Tuning a minibinder against an archaeal UPF0251 protein

The target is EYH08_04840, a UPF0251 protein from Archaea, and the sequence used here may be just one domain of it. The site is mostly helical and mixes aromatic and aliphatic side chains with several positive charges.

Target sequence: MPRWRWRCRWRGRGRPPTPVYISFVPRVEEFVPKPVQNGEPLVLTYPEIEALRLIDLEGLTYEEAAKHMGVSRGTVWRLVQNARKKLVQALIEGRPLKVESGGQLEEINQ

The binder has 65 residues and meets the site with two helices and the loop between them.

Starting design: HLSPAERAEERARNDEILAFLRAYMEKTLREFDEQFPGDEEERRGLDQLMREYQALFDALAARNQ

Predicted complex (target, then binder):
């Protein structure tokens, strides 16, 4: 069951962006390698983490994850691949990973 | 300045990461072909992603030379 609507930031003209539905917000805010080789962090956003969780941890198909998140299969695929790339890049370049919302989060009340 | 033993350890670690990265790129290509056969729009995104992975691979491989 999703608990939040996530939207990219929006400046108030026209329709608001279509939300991404999220069921999990991680408590972890940062991973720091030892040693740090480059201090510029790579950022994982909440939609990226949700997509990665549904696909790689929960084992859903891309179609199932797309239904859960209210997005297309192509969007889920792009989110997962971006997240996976950042994880690999952080390992290779010795960079911190930061967890950020990347947008605006609205809790769903019932 | 790394000792000869430390340099050998670094090369071994980098070789393991390179092998992982190659396998991961291959897995990504297989996943794409399964999920988006013939999808020209998504193919452009895949091509950019593969170029980014190749750049990471090349940078790491150069350090082992």
């Amino acid at each position: 069951m999703p608990r939040w609507r996530w939207r990219c930031r929006w400046r108030g003209r026209g329709r608001p962006p279509t939300p991404v539905y999220i069921s999990f917000v991680p408590r972890v805010e940062e991973f720091v390698p030892k040693p740090v080789q480059n201090g510029e962090p790579l950022v994982l956003t909440y939609p990226e983490i949700e997509a990665l969780r549904l696909i790689d941890l929960e084992g859903l198909t891309y179609e199932e994850a797309a239904k859960h998140m209210g997005v297309s299969r192509g969007t889920v695929w792009r989110l997962v691949q971006n997240a996976r790339k950042k994880l690999v890049q952080a390992l290779i370049e010795g960079r911190p990973l930061k967890v950020e919302s990347g947008g605006q989060l609205e809790e769903i009340n019932q | 300045h790394l000792s000869p033993a430390e340099r050998a350890e670094e090369r071994a670690r980098n070789d393991e990461i390179l092998a992982f990265l190659r396998a991961y790129m291959e897995k990504t290509l297989r996943e794409f072909d399964e999920q988006f056969p013939g999808d020209e729009e998504e193919r452009r995104g895949l091509d950019q992603l593969m170029r980014e992975y190749q750049a990471l691979f090349d940078a790491l491989a150069a350090r082992n030379q």

All structures and binding changes described here are computational predictions, not experimental observations. Each trial makes one or two substitutions in the reference, meaning the best design so far, and is compared with it.

1. Q: What does E42Y do in the binder's second helix? A: It is expected to hurt. The glutamate forms a salt bridge with target R78, whereas the tyrosine variant cannot be placed on the target with confidence. Tyrosine removes a charge and adds a bulky ring, and the ring may be hard to accommodate here. The starting design remains the reference.

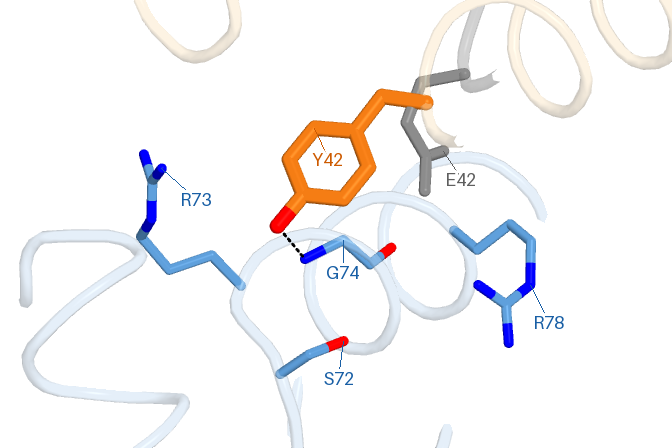
E42Y near target S72, R73, G74 and R78, with the old side chain in gray, the new one in orange and target residues in blue. In every panel, a dashed line is a polar contact in that particular model; the discussion ignores those that don't recur across predictions.

2. Q: How does F32P fare in the first helix? A: Predicted affinity falls, so F32 stays. The phenylalanine rests against target W77, and with proline there is no reliable model of the complex. Proline lacks the backbone NH that a helix uses for hydrogen bonding, so a distorted helix is a plausible cause.

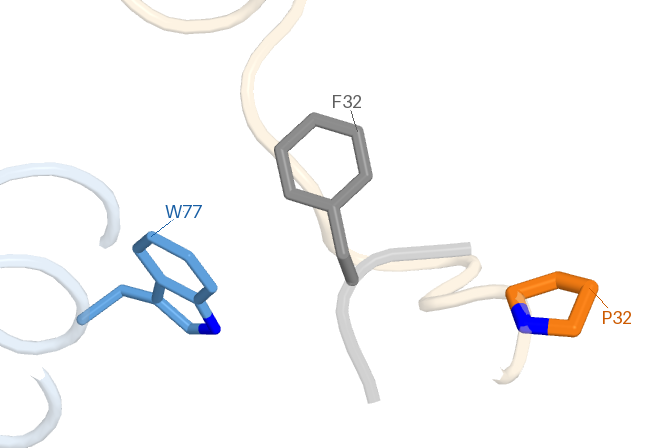
F32P beside target W77, with the variant laid onto the earlier design's pose.

3. Q: What about Y24I/F57Y, one substitution in each helix? A: This variant is expected to be a stronger binder, and it becomes the reference. Binder Y24 lies against target R84, while the smaller isoleucine only grazes target V88. Position 57 makes no lasting contact with either side chain. Elsewhere, binder L60 now meets target I92 and binder R63 hydrogen-bonds to that residue's backbone, though binder E31 stops packing against target Y62. The binder may be settling differently, but neither substitution can be credited alone.

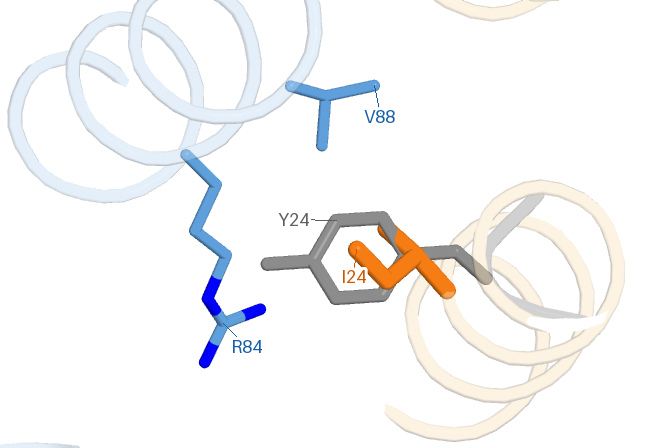
Y24I with target R84 and V88.

4. Q: What happens with E42S in the second helix? A: Predicted affinity is about the same, and the reference stands. The short serine gives up the salt bridge to target R78 and finds no steady partner. Meanwhile, binder L21 gains contact with target V88, and binder K27 pairs with target D56. Either these gains compensate or the R78 bridge is worth little, which suggests that lost charge alone does not explain trial 1.

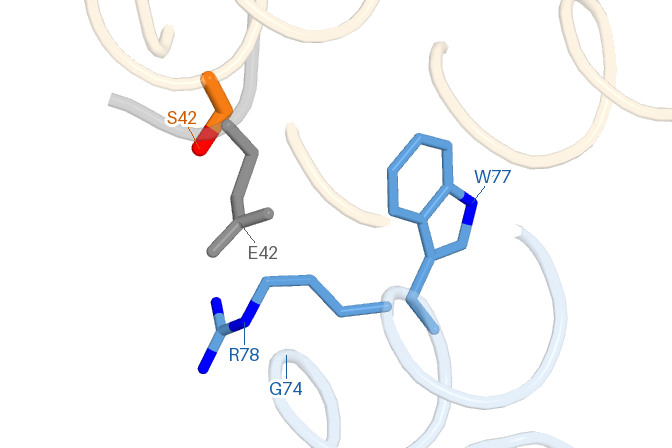
E42S with target G74, W77 and R78.

5. Q: What is the effect of F32D in the first helix? A: A weaker binder is expected, and the substitution is dropped. Aspartate still touches target W77, as phenylalanine does, but a carboxylate is costly to strip of water and is probably a poor partner for that ring. The salt bridge between binder E42 and target R78 also disappears, while binder L56 picks up a contact with target E93.

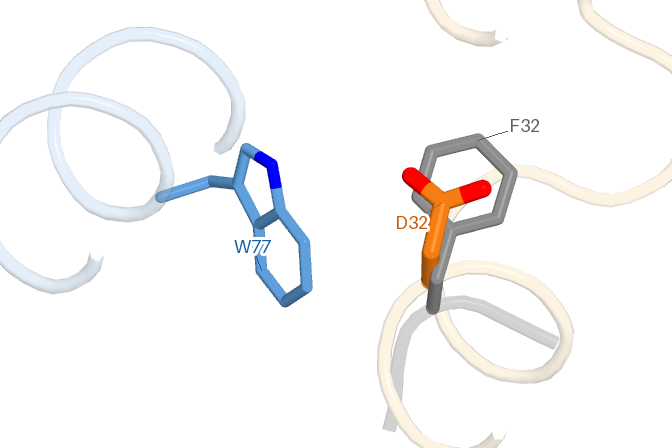
F32D next to target W77.

6. Q: How does Q35W do at the end of the first helix? A: It is expected to make little difference, so Q35 stays. Glutamine lies against target Y62, while tryptophan spreads across target T61, Y62 and E63. Both make a backbone hydrogen bond to target R73. Binder L56 also reaches target I92. Touching more residues does not necessarily raise predicted affinity, perhaps because the added surface at T61 and E63 is fairly polar.

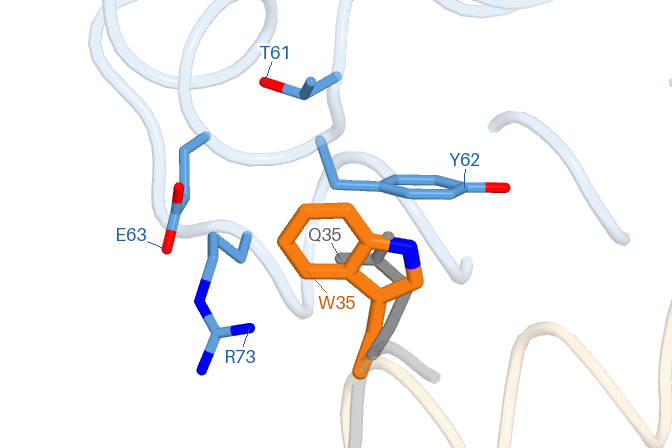
Q35W with target T61, Y62, E63 and R73.

7. Q: What comes of E31R/E52V, which alters both helices? A: Predicted affinity falls sharply, and the pair is discarded. In the reference, binder E31 hydrogen-bonds to target Y62, leans on W77 and forms a salt bridge with R84, while binder E52 touches target K85. The variant has no dependable bound arrangement. An arginine facing R84 would probably be repelled, although the valine may also contribute.

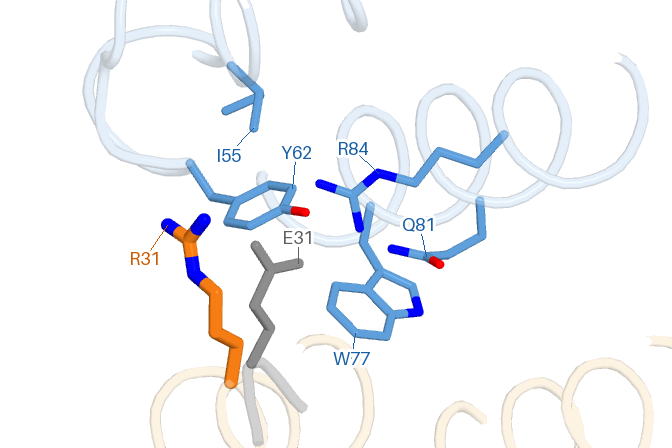
E31R among target I55, Y62, W77, Q81 and R84.

8. Q: And E31K/E42I, again one substitution per helix? A: This pair is expected to hurt badly, and the reference is unchanged. The two glutamates form salt bridges with target R84 and R78, respectively, and no convincing complex emerges once they are replaced. Lysine reverses the charge at position 31 just as arginine does, making that a likely cause, but this trial cannot separate the two substitutions.

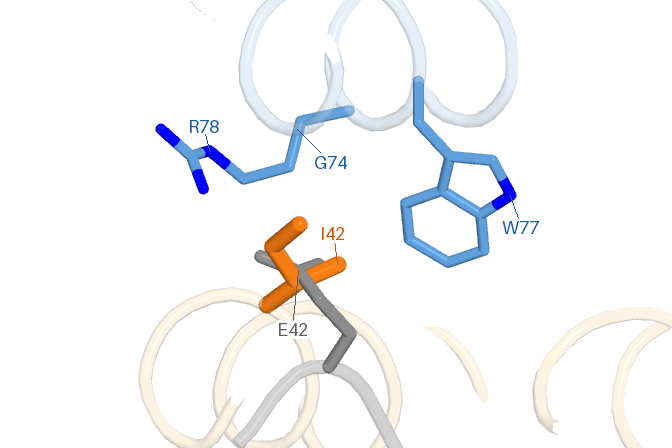
E42I with target G74, W77 and R78.

9. Q: What does A59S do late in the second helix? A: Predicted affinity holds roughly level, and A59 is retained. Neither alanine nor serine makes a steady contact with the target, so the added hydroxyl presumably has nothing to act on at the interface.

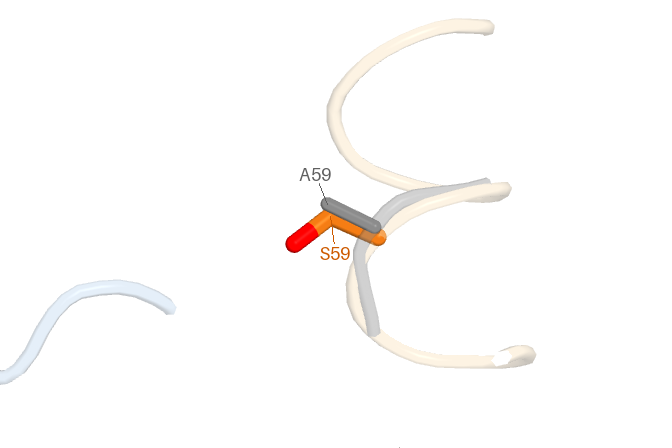
A59S, with no target residue close enough to be drawn.

10. Q: How does Y53E fare in the second helix? A: The result is expected to be a far weaker binder, so Y53 stays. The tyrosine both lies along target K85 and hydrogen-bonds to its backbone. Glutamate might seem a natural partner for a lysine, yet the variant's placement on the target becomes uncertain. The shorter, charged side chain probably cannot reproduce the ring's packing or the reach of its hydroxyl.

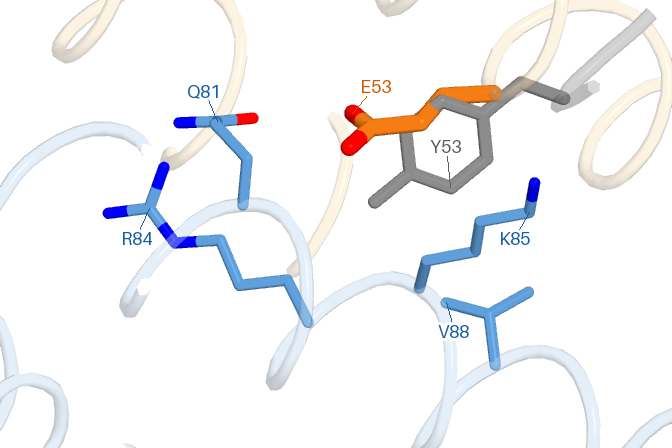
Y53E with target Q81, R84, K85 and V88.

11. Q: What follows from F20V in the first helix? A: Little changes in predicted affinity, and the reference stands. Phenylalanine only brushes target V88, and valine has no persistent contact. There seems to be little to lose by removing this ring.

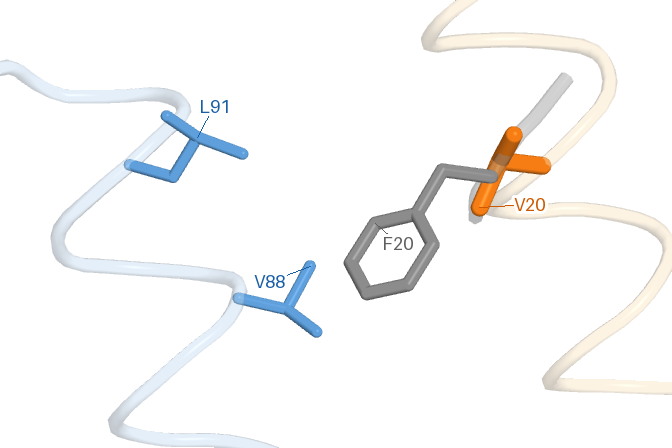
F20V near target V88 and L91.

12. Q: What happens when E31K/L56W changes both helices? A: Predicted affinity falls steeply, and neither substitution is kept. In the reference, binder E31 engages target Y62, W77 and R84, and binder L56 sits against target Q89. The variant yields no trustworthy complex. Tryptophan may crowd its surroundings, but all three pairs with a positive charge at position 31 fare alike, which points toward the charge reversal.

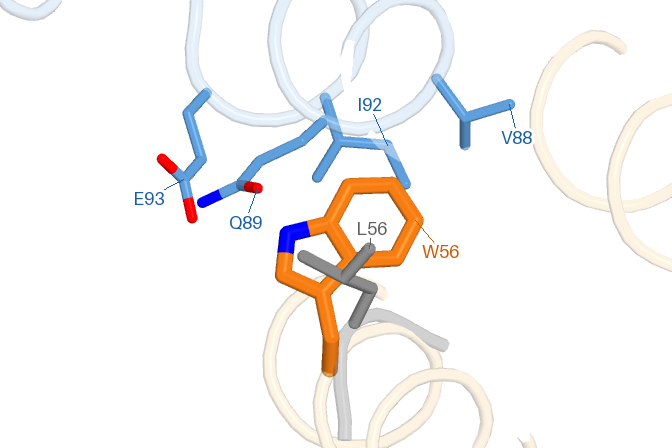
L56W near target V88, Q89, I92 and E93, with the variant laid onto the earlier design's pose.

13. Q: What about F20I in the first helix? A: It is expected to be roughly neutral, and F20 remains. Like valine, isoleucine loses the ring's faint contact with target V88, while the neighboring binder L21 gains one with target I92. Position 20 appears to tolerate hydrophobic side chains of several sizes.

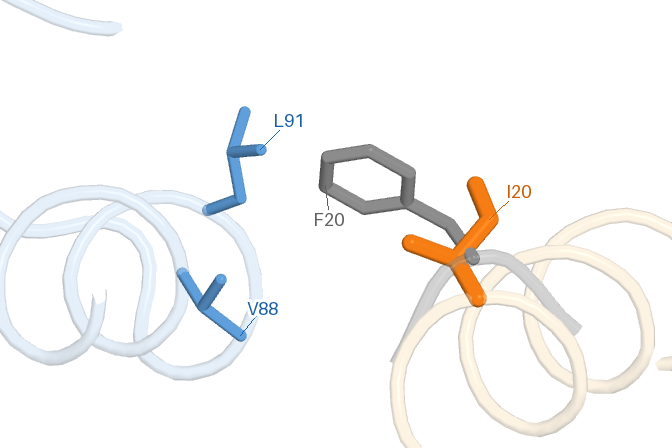
F20I near target V88 and L91.

14. Q: What does F32V do in the first helix? A: Predicted affinity rises greatly, making this the new reference. Valine keeps the contact with target W77 using a much smaller side chain. Binder L21 gains contact with target V88, binder I24 with target R84, and binder K27 forms a salt bridge with target D56. In exchange, binder T28, Q35 and F36 lose their packing against target W77, Y62 and G74, respectively. A compact nonpolar residue may let the helix seat better, without aspartate's charge or proline's backbone disruption.

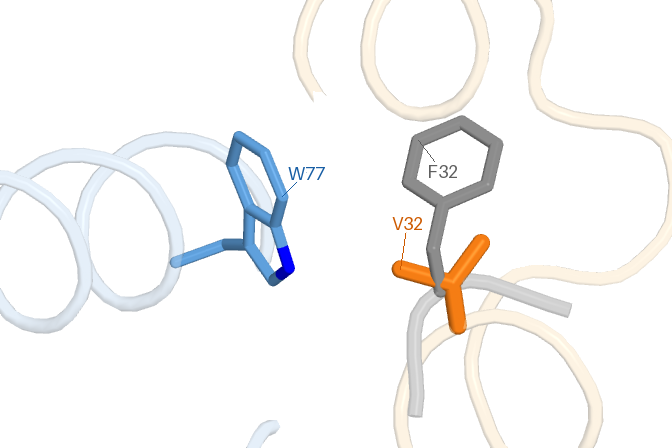
F32V beside target W77.

15. Q: How does T28L/F36Y fare, in the first helix and the loop? A: The pair is expected to hurt a great deal and is set aside. In the reference, binder T28 hydrogen-bonds to target Q81 and R84, and binder F36 nestles against target Y62, R73 and W77. The variant cannot be positioned reliably. Leucine's side chain cannot make those hydrogen bonds, and tyrosine's extra hydroxyl may not fit, so either could be responsible.

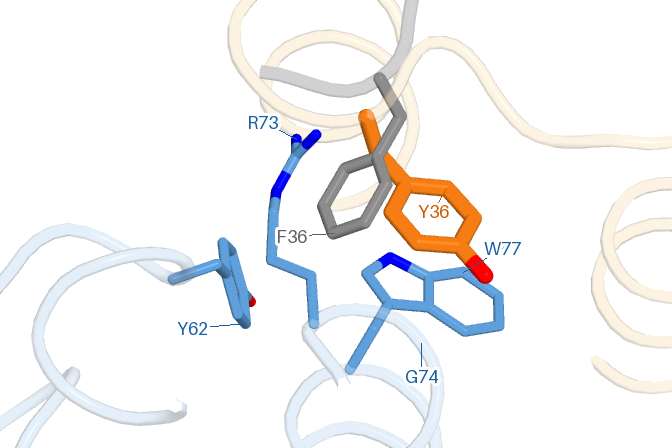
F36Y with target Y62, R73, G74 and W77.

16. Q: What is the effect of E42I alone, in the second helix? A: It is expected to help, and it joins the reference. By this stage binder E42 rests against target W77 and no longer bridges to R78. Isoleucine keeps the W77 contact and binder L46 gains one too, although binder D39 loses a salt bridge with target R73. A nonpolar side chain probably suits the tryptophan better. This also casts suspicion on E31K in trial 8, though the reference has changed since then.

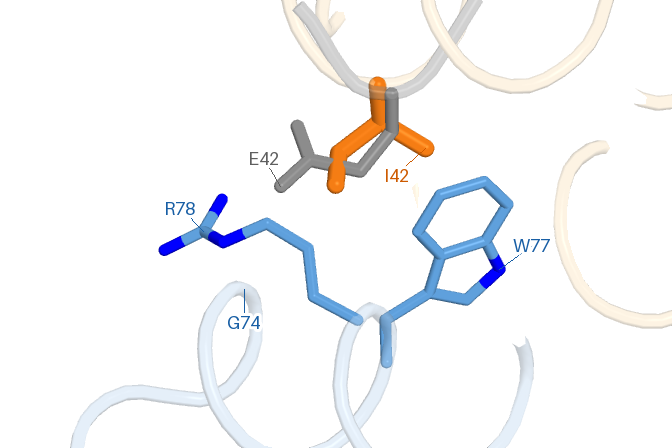
E42I alongside target G74, W77 and R78.

The best design overall comes from trial 16 and carries Y24I/F32V/E42I/F57Y. It is expected to be a far stronger binder than the start, and its interface is modelled with confidence.

Final design: HLSPAERAEERARNDEILAFLRAIMEKTLREVDEQFPGDEEIRRGLDQLMREYQALYDALAARNQ

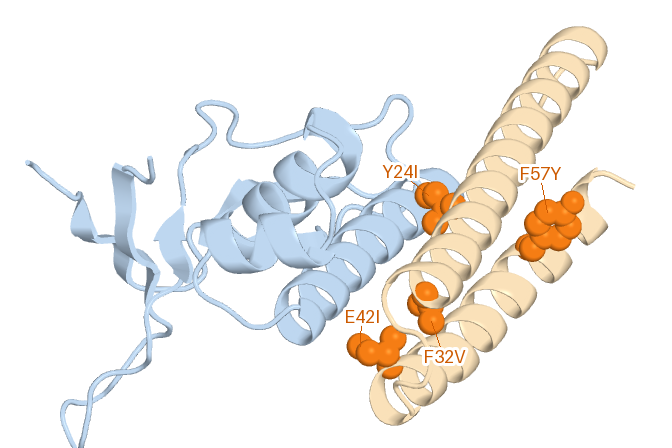
The whole final complex, with the target in pale blue, the binder in pale orange and side chains that differ from the start as orange spheres.

So what does this target want? The predictions favor nonpolar side chains around target W77, supplied by binder V32, F36, I42 and L46. The clearest evidence is for a compact valine at 32 and, with that in place, isoleucine at 42. A second hydrophobic patch, target V88, L91 and I92, is covered by binder I17, F20, L21 and L60. Binder I24 and Y57 are supported only as a pair.

The predictions also favor keeping specific polar partners: tyrosine at binder position 53 for target K85, glutamate at 31 for target Y62 and R84, and threonine at 28 for target Q81 and R84. The cases for 28 and 31, like that for F36, rest on paired substitutions. Binder positions 20, 35 and 59 tolerate the replacements tried.

The predicted liabilities are proline or aspartate at 32, glutamate at 53, tyrosine at 42 in the starting design, the T28L/F36Y pair and, most likely, a positive charge at 31.